Biochemist: Which surface does this 72-residue minibinder cover on its target, the AraC-type arabinose-binding/dimerisation domain-containing protein?

The target sequence is: MSNWVNVTQDKSTGIELIHAHFKGFAYDPHLHSSYLIGVTELGHQQFNCRKKIIDSYQGQTFMLEPEEVHDGNAPDPLGFTYKMMHLDPAWLKKSYEGIFNEPIELAIESTLRSDPQLSHLILSTYNILNNNESQLMKDTYLDLLLENLGNTPIFN

The starting binder is: MTRQERIMAELRGYVRDLMYVTGEVTLNVTIEGKKFRLYIYFDKDAGKIKVTITDVETGETRVYDAEDFVNQ

Co-folded model of the target and the binder:
């Protein structure tokens, strides 16, 4: 019906959790300082990123690097709904050091992925954090998520 | 920073993000344990983007010029 955004933050990590719905022309071009990792939950979202038009449908994962300019719109009048996490680059680099014993800078090779296992992991991690489950659950899902986000880590 | 200063800084950030939305939008957020509802819209009479910020627990609501609010 109307546009809405719900934002929470996981205290243990600082990860920002966004659940939102938009119709029509949703966003003007803008950028964020965080990695954006999300899943289109319902409908069809369309946005420009990396000089390409991205069409993300229900169940697809979308991922953006820091400072990537993008917009957003809903070609379908029913709009779209998504869940998304903002991951701070410094936090992420430190977290990868904890997992792999080296500083890794995550590189997002494809803005859009059709990977049901990854989408499920993202949504599960989102829910684990948003529901403030046990720290063991949070740590487990975050490690799994971070191990599965990148195709090719970039070392600095 | 005090708790109030941290809350205001976070609210400015959310309003800045909402100004990229091309239509009306309602945002719900919890900051420092307090629940806020932000509603951004274009005020046709003023010719400006406005934001209504509500403390959900008390119902207290204030209306701001969005551009002025984020530039404080």
């Amino acid at each position: 019906m109307s546009n809405w955004v719900n934002v929470t933050q996981d205290k243990s990590t600082g990860i920002e959790l966004i659940h939102a719905h938009f119709k029509g022309f949703a966003y003007d071009p803008h950028l964020h300082s965080s990695y954006l990792i999300g899943v289109t939950e319902l409908g069809h979202q369309q946005f420009n990123c990396r000089k390409k038009i991205i069409d993300s449908y229900q169940g697809q994962t979308f991922m953006l690097e820091p400072e990537e300019v993008h917009d957003g719109n809903a070609p379908d009048p029913l709009g779209f709904t998504y869940k998304m996490m903002h991951l701070d680059p410094a936090w992420l680099k430190k977290s990868y050091e904890g997992i792999f014993n080296e500083p890794i800078e995550l590189a997002i090779e494809s803005t859009l992925r059709s990977d049901p296992q990854l989408s499920h992991l993202i949504l599960s991690t989102y829910n684990i954090l948003n529901n403030n489950e046990s720290q063991l659950m949070k740590d487990t899902y975050l490690d799994l998520l971070l191990e599965n986000l990148g195709n090719t880590p970039i070392f600095n | 920073m005090t708790r109030q200063e941290r809350i205001m800084a976070e609210l400015r950030g959310y309003v800045r993000d909402l100004m990229y939305v091309t239509g009306e939008v309602t945002l719900n957020v919890t900051i420092e344990g307090k629940k806020f509802r932000l509603y951004i819209y274009f005020d046709k009479d003023a010719g400006k983007i406005k934001v209504t910020i509500t403390d959900v627990e008390t119902g207290e609501t204030r209306v701001y010029d969005a551009e002025d609010f984020v530039n404080q």

Structural biologist: It covers a strand near the target's N-terminus and a nearby loop rich in aromatic residues. Binder T26 and N28 pair with the backbone of target N3, V5 and V7, while the binder's first helix and following loop reach target E16, F22 and the stretch around Y27. All structures and binding outcomes here come from computation, with no experimental measurement behind them.

Biochemist: Call the best design so far the template. Following G23N, how does the binder compare with the starting template?

Structural biologist: It is predicted to bind worse, so the template stays. Binder G23, in the loop after the first helix, has no stable contact, whereas N23 hydrogen-bonds to the backbone of target F25. That added bond does not explain the decline.

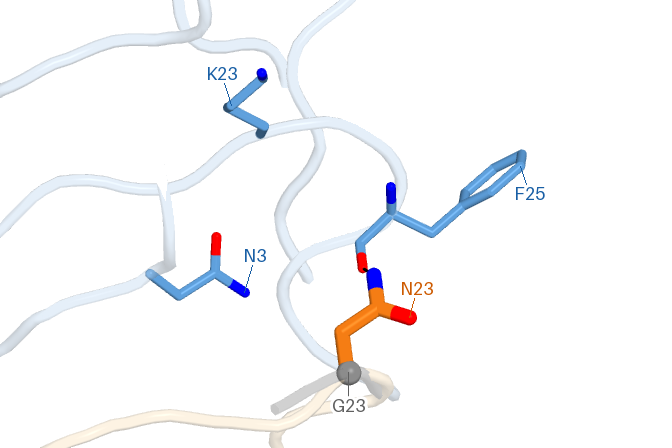
G23N is shown with the old residue gray, the new one orange, and target N3, K23 and F25 blue. Each close-up shows one of several predicted models, with close polar atoms joined by dashes; only those that persist from model to model count as bonds in the text.

Biochemist: How do D17E and V29T change affinity?

Structural biologist: They raise predicted affinity, and this mutant becomes the template. Helix residue D17 only grazes target H32, which the longer E17 reaches with a hydrogen bond. Strand residue 29 trades packing against target V7 for a bond to its backbone. Either mutation could be responsible.

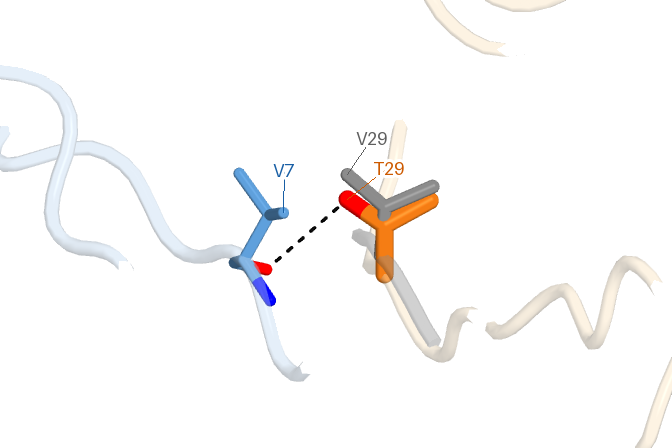
V29T is shown beside target V7.

Biochemist: Does the Y20F, V21M, E24R mutant bind more tightly or more loosely?

Structural biologist: More loosely, by prediction. Binder positions 20 and 21 keep their partners, but R24 loses the backbone bond to target N3, and binder V25 leaves target W4. Those losses may outweigh a new bond from binder T22 to target A26.

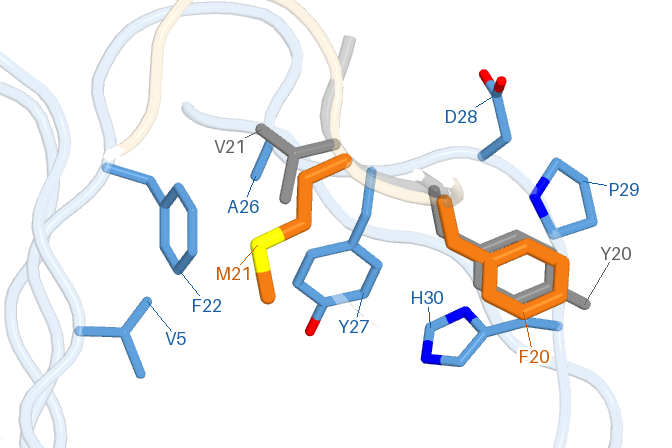
Y20F and V21M are shown near target F22, Y27, D28 and H30.

Biochemist: How does binding compare after Y20T, T26S and T29W?

Structural biologist: It is predicted to be comparable, so the template stands. Binder position 20 shifts its packing from target H30 to Y27 and D28. Binder W29 rests against target V7 in place of the hydrogen bond, and binder S26 preserves the strand pairing. Gains at binder E17 may offset losses at binder T22.

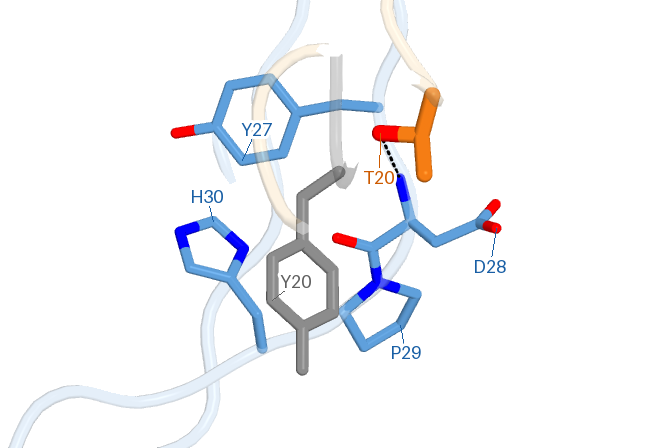
Y20T is shown with target Y27 through H30.

Biochemist: What does T22P do to affinity?

Structural biologist: It lowers predicted affinity. This loop residue still lies against target F25 but gives up its bonds to the backbone of target F25 and A26. Binder E17 and Y20 also lose their hold on target H32, D28 and H30, suggesting a wider shift that new contacts with target N3 and F22 cannot repay.

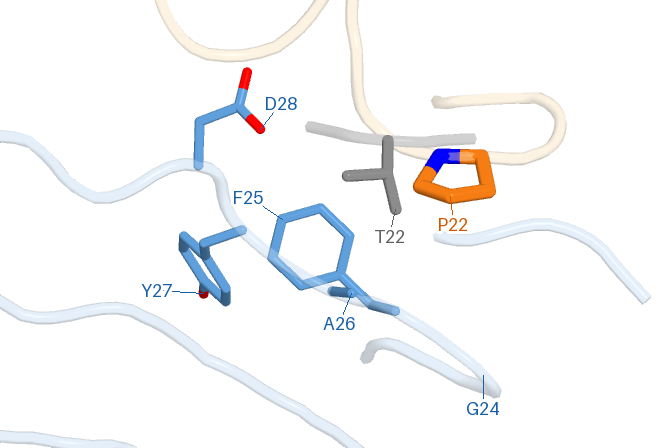
T22P is shown with target G24 through D28.

Biochemist: Following E10R, G23N and L27M, how does the binder compare?

Structural biologist: It is predicted to bind better and becomes the template. Helix residue E10 has no lasting contact, whereas R10 hydrogen-bonds to target Q9. Binder N23 bonds to target F25's backbone, and binder M27 covers target V5 and V7 as leucine does. This mutant alone cannot apportion the credit.

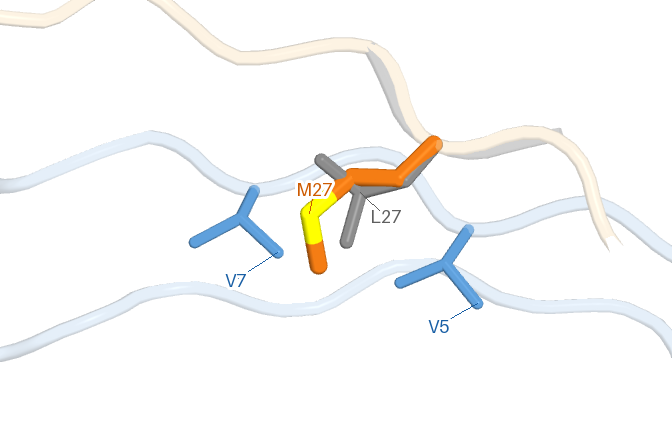
L27M is shown beside target V5 and V7.

Biochemist: How does T52I change affinity?

Structural biologist: Predicted affinity is about unchanged, and the template keeps T52. Neither side chain at this position in the binder's third strand engages the target.

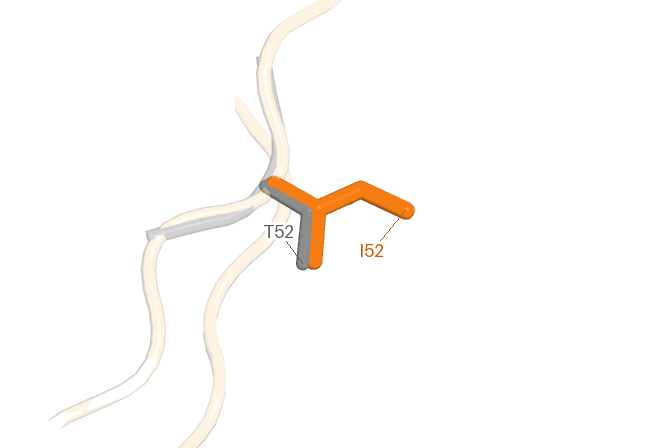
T52I is shown with no target residue close enough to draw.

Biochemist: Is binding tighter or looser with T22V and T26F?

Structural biologist: It is predicted to be far looser. In the template, T22 bonds to target A26 and D28, and T26 pairs with target N3 and V5. The mutant cannot be placed reliably, so its contacts offer no explanation, although both mutations remove a hydroxyl.

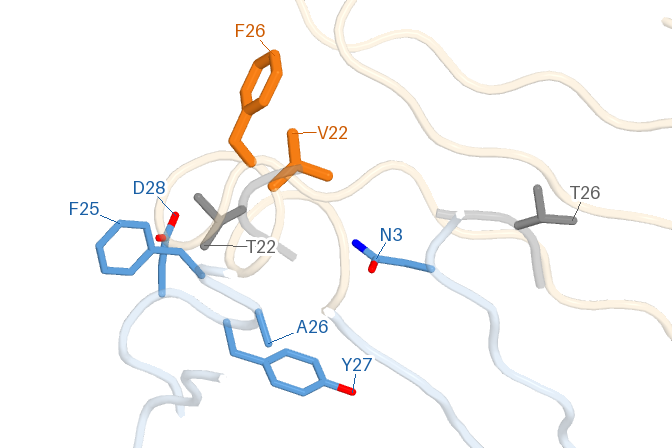
T22V and T26F are overlaid on the template's pose near target N3, F25, A26 and D28.

Biochemist: How does the binder compare after N23G?

Structural biologist: It is predicted to bind comparably, and N23 stays. Glycine loses the bond to target F25's backbone, but binder T22 picks one up while releasing target D28. This suggests that the earlier gain comes from E10R, L27M or both.

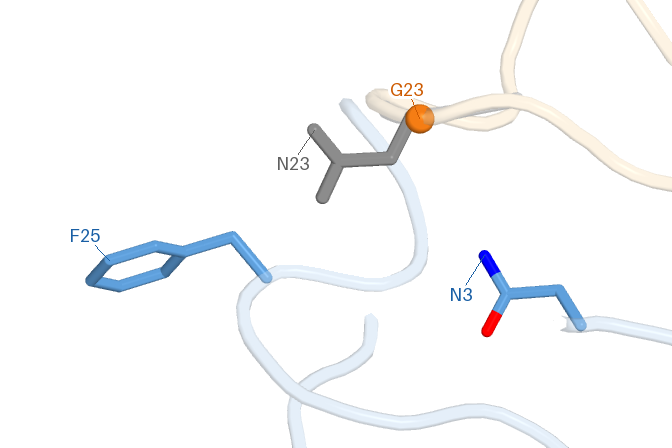
N23G is shown with target N3 and F25.

Biochemist: How does T22P change affinity on this template?

Structural biologist: It raises predicted affinity and is carried forward. Binder P22 gives up the bonds to target A26 and D28 but lies against both target F25 and Y27, aromatic rings that suit proline. This time binder Y20 keeps its contacts and binder E17 adds packing against target H32. The opposite outcome presumably reflects the template's R10, N23 or M27.

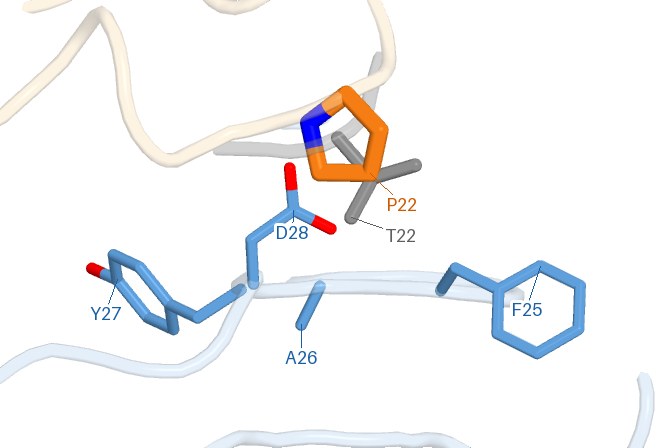
T22P is shown with target F25 through D28.

Biochemist: Do N23G and E24P make binding tighter or looser?

Structural biologist: Much looser, in the prediction. Binder positions 23 and 24 lose their bonds to target F25 and N3 respectively, and binder P22 leaves target Y27. Proline lacks a backbone NH and restricts the loop, which may matter, but neither mutation is isolated on this template.

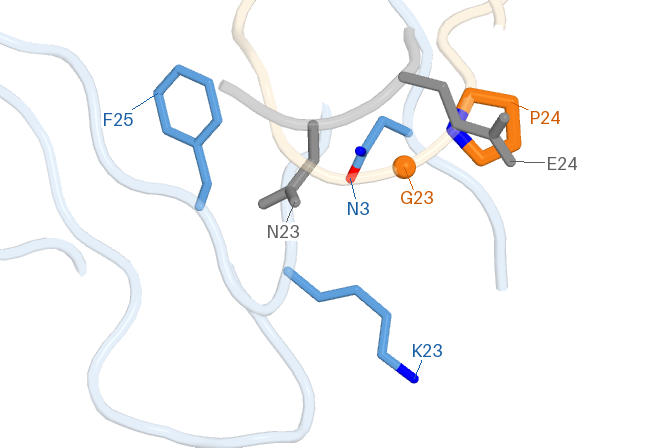
N23G and E24P are shown near target N3, K23 and F25.

Biochemist: Following R10M, P22K and N23L, how does binding compare?

Structural biologist: It is predicted to be far worse. Binder M10 and L23 cannot make the side-chain bonds to target Q9 and F25, though the leucine rests against target G24 and F25. Binder K22 trades aromatic packing for a backbone bond to target A26 and a salt bridge with target D28, apparently too little compensation.

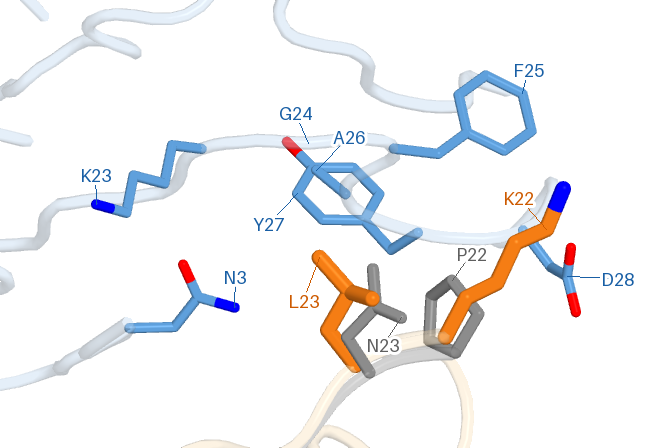
P22K and N23L are shown with target N3 and K23 through D28.

Biochemist: What do Y14W, E17L and V21L do to affinity?

Structural biologist: They sharply lower predicted affinity. All three pack against the target, but binder positions 14 and 17 lose their hydrogen bonds to target E16 and H32, and binder E24 releases target N3. Nonpolar contact seems a poor substitute, even with a new salt bridge from binder R10 to target E16.

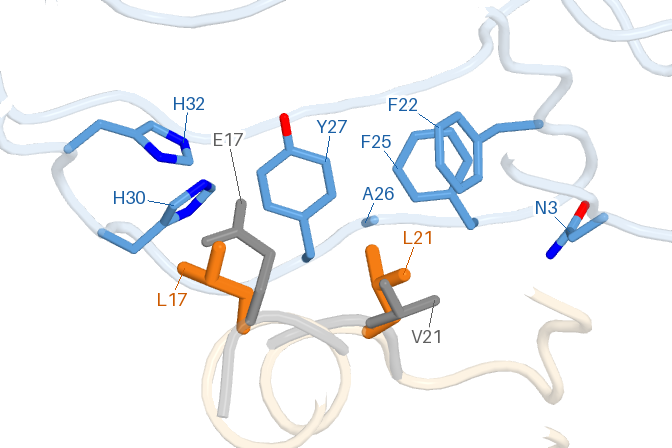
V21L and E17L are shown near target F22, F25, Y27 and H32.

Biochemist: Does I40V bind more tightly or more loosely?

Structural biologist: Neither; it is expected to bind about as well, and I40 stays. This second-strand position has no stable target contact either way, although binder V25 loses touch with target W4.

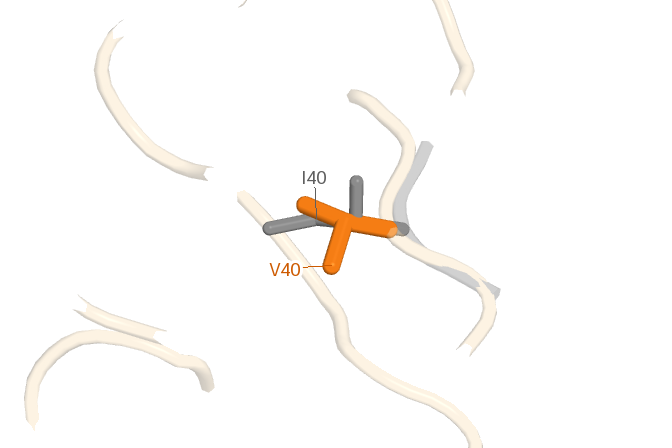
I40V is shown with no target residue within drawing range.

Biochemist: How does M27R compare with the template?

Structural biologist: It is predicted to bind far worse. Binder M27 covers target V5 and V7, while the mutant has no dependable bound arrangement. A likely reason is the cost of burying a charge against those valines.

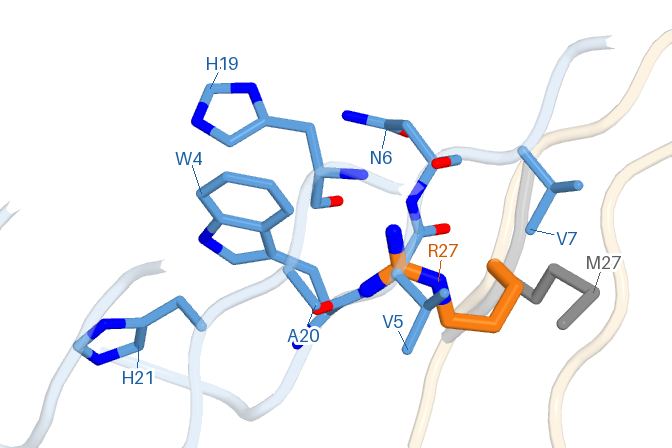
M27R is overlaid on the template's pose near target W4 through V7.

Biochemist: How do Y20S, N23S and M27A change affinity?

Structural biologist: They lower computed affinity. Binder S20 keeps the contacts with target D28 and H30, but binder S23 loses the bond to target F25, and binder A27 reaches target V5 without V7. The shorter side chains may simply lack reach.

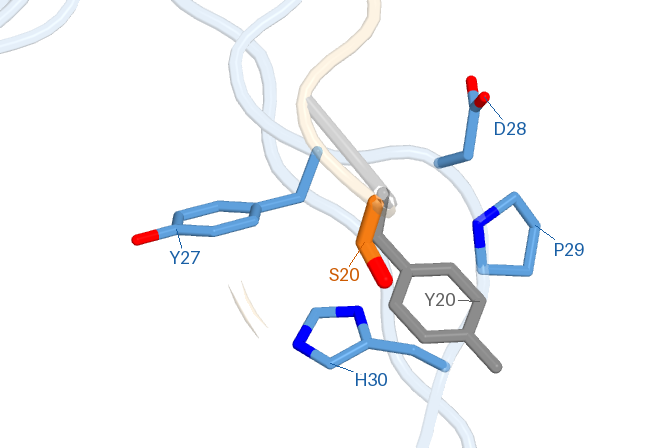
Y20S is shown with target Y27 through H30.

Biochemist: Is binding tighter or looser with R10Q, E17K and Y20I?

Structural biologist: Looser, as modelled. Binder Q10 loses the bond to target Q9, and binder K17 leaves target H32 for a salt bridge with target E16. Binder I20 keeps tyrosine's contacts and adds target Y27, so the lost bonds are the likelier cause.

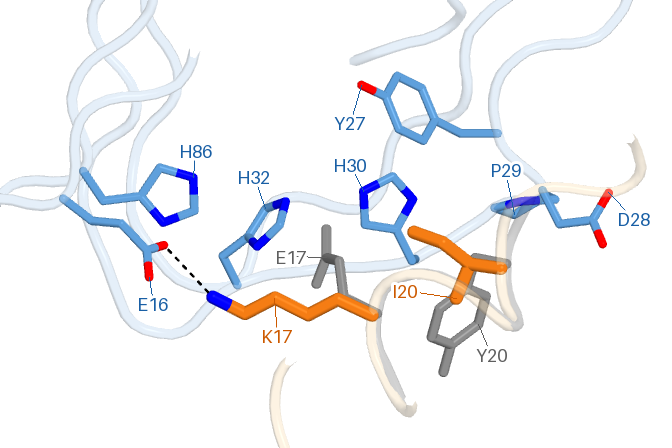
Y20I and E17K are shown near target E16, Y27, H30 and H32.

Biochemist: How do Y14V, V21E and E24Q change affinity?

Structural biologist: They greatly lower predicted affinity. In the template, Y14 rests on target V7 and bonds to target E16, V21 sits against target F22 and Y27, and the backbone of E24 bonds to target N3. The mutant's placement is too uncertain to give new contacts. Losing the tyrosine and putting a carboxylate beside two aromatic rings are both plausible costs.

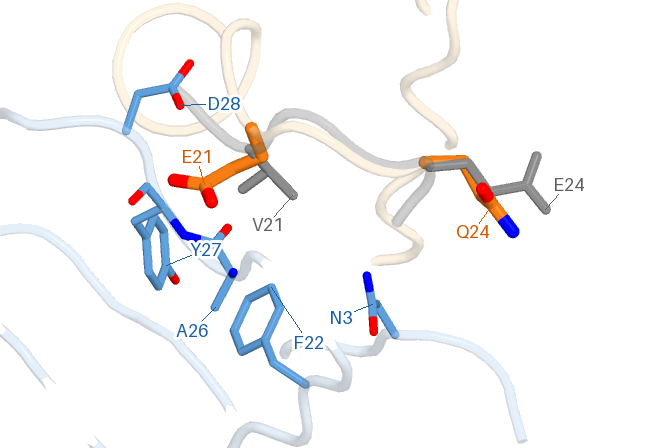
V21E and E24Q are overlaid on the template's pose near target N3, F22 and Y27.

Biochemist: Following E17K and Y20Q, how does the binder compare?

Structural biologist: It is predicted to bind far worse. Binder K17 again swaps target H32 for E16, while binder Q20 retains target D28 and H30. The lysine shared with the R10Q, E17K, Y20I mutant is suspect, but is never introduced alone, and the contacts do not explain the larger drop here.

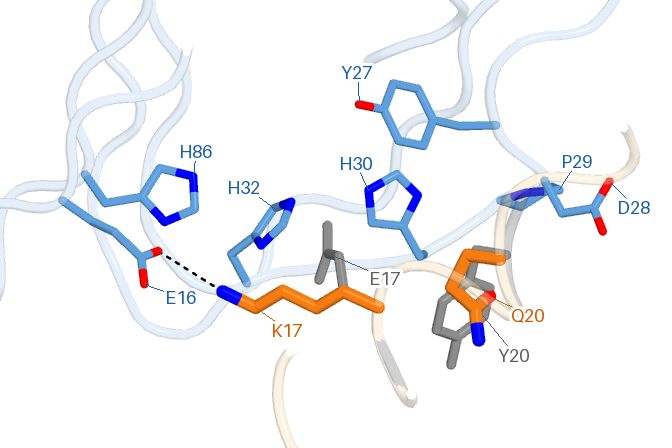
Y20Q and E17K are shown near target E16, D28, H30 and H32.

Biochemist: Which design is best overall?

Structural biologist: The template carrying E10R, D17E, T22P, G23N, L27M and V29T. It is predicted to bind far better than the starting binder, with a confidently modelled interface.

Its sequence is: MTRQERIMARLRGYVRELMYVPNEVTMNTTIEGKKFRLYIYFDKDAGKIKVTITDVETGETRVYDAEDFVNQ

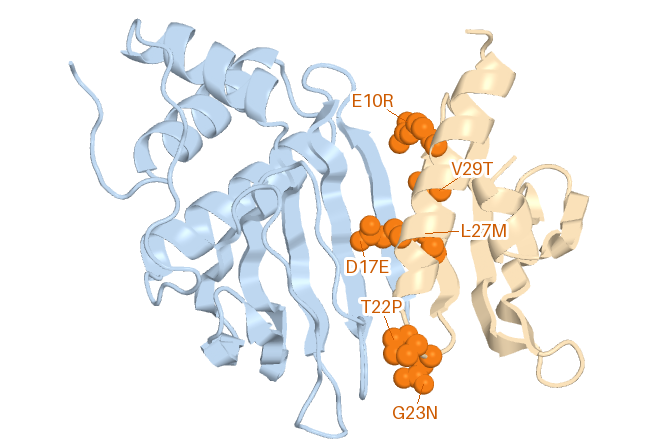
The final complex is shown with the target pale blue, the binder pale orange, and the side chains that differ from the start as orange spheres.

Biochemist: What does this target want from a binder?

Structural biologist: The predictions favor a binder strand whose positions 26 and 28 pair with the backbone of target N3, V5 and V7. Between them, position 27 suits a sizeable nonpolar side chain, such as methionine or leucine, that covers both target valines. Threonine at binder position 29 can both touch target V7 and bond to its backbone.

In the binder's loop, they favor compact nonpolar residues, V21, P22 and V25, against the target's aromatic W4, F22, F25 and Y27, with binder N23 and the backbone of binder E24 supplying hydrogen bonds. Proline at 22 depends on its surroundings, helping only on the later template. Along the helix, the preferred side chains make polar contacts: binder R10 with target Q9, binder Y14 with target E16, and binder E17 with target H32. Binder position 20 holds target D28 with many different side chains, and the mutations at 40 and 52 make little predicted difference.

The clearest thing to avoid is arginine at binder position 27. Mutants with several changes also argue, less directly, against lysine at 17, glutamate at 21, proline at 24, and giving up the helix's hydrogen bonds for nonpolar contact.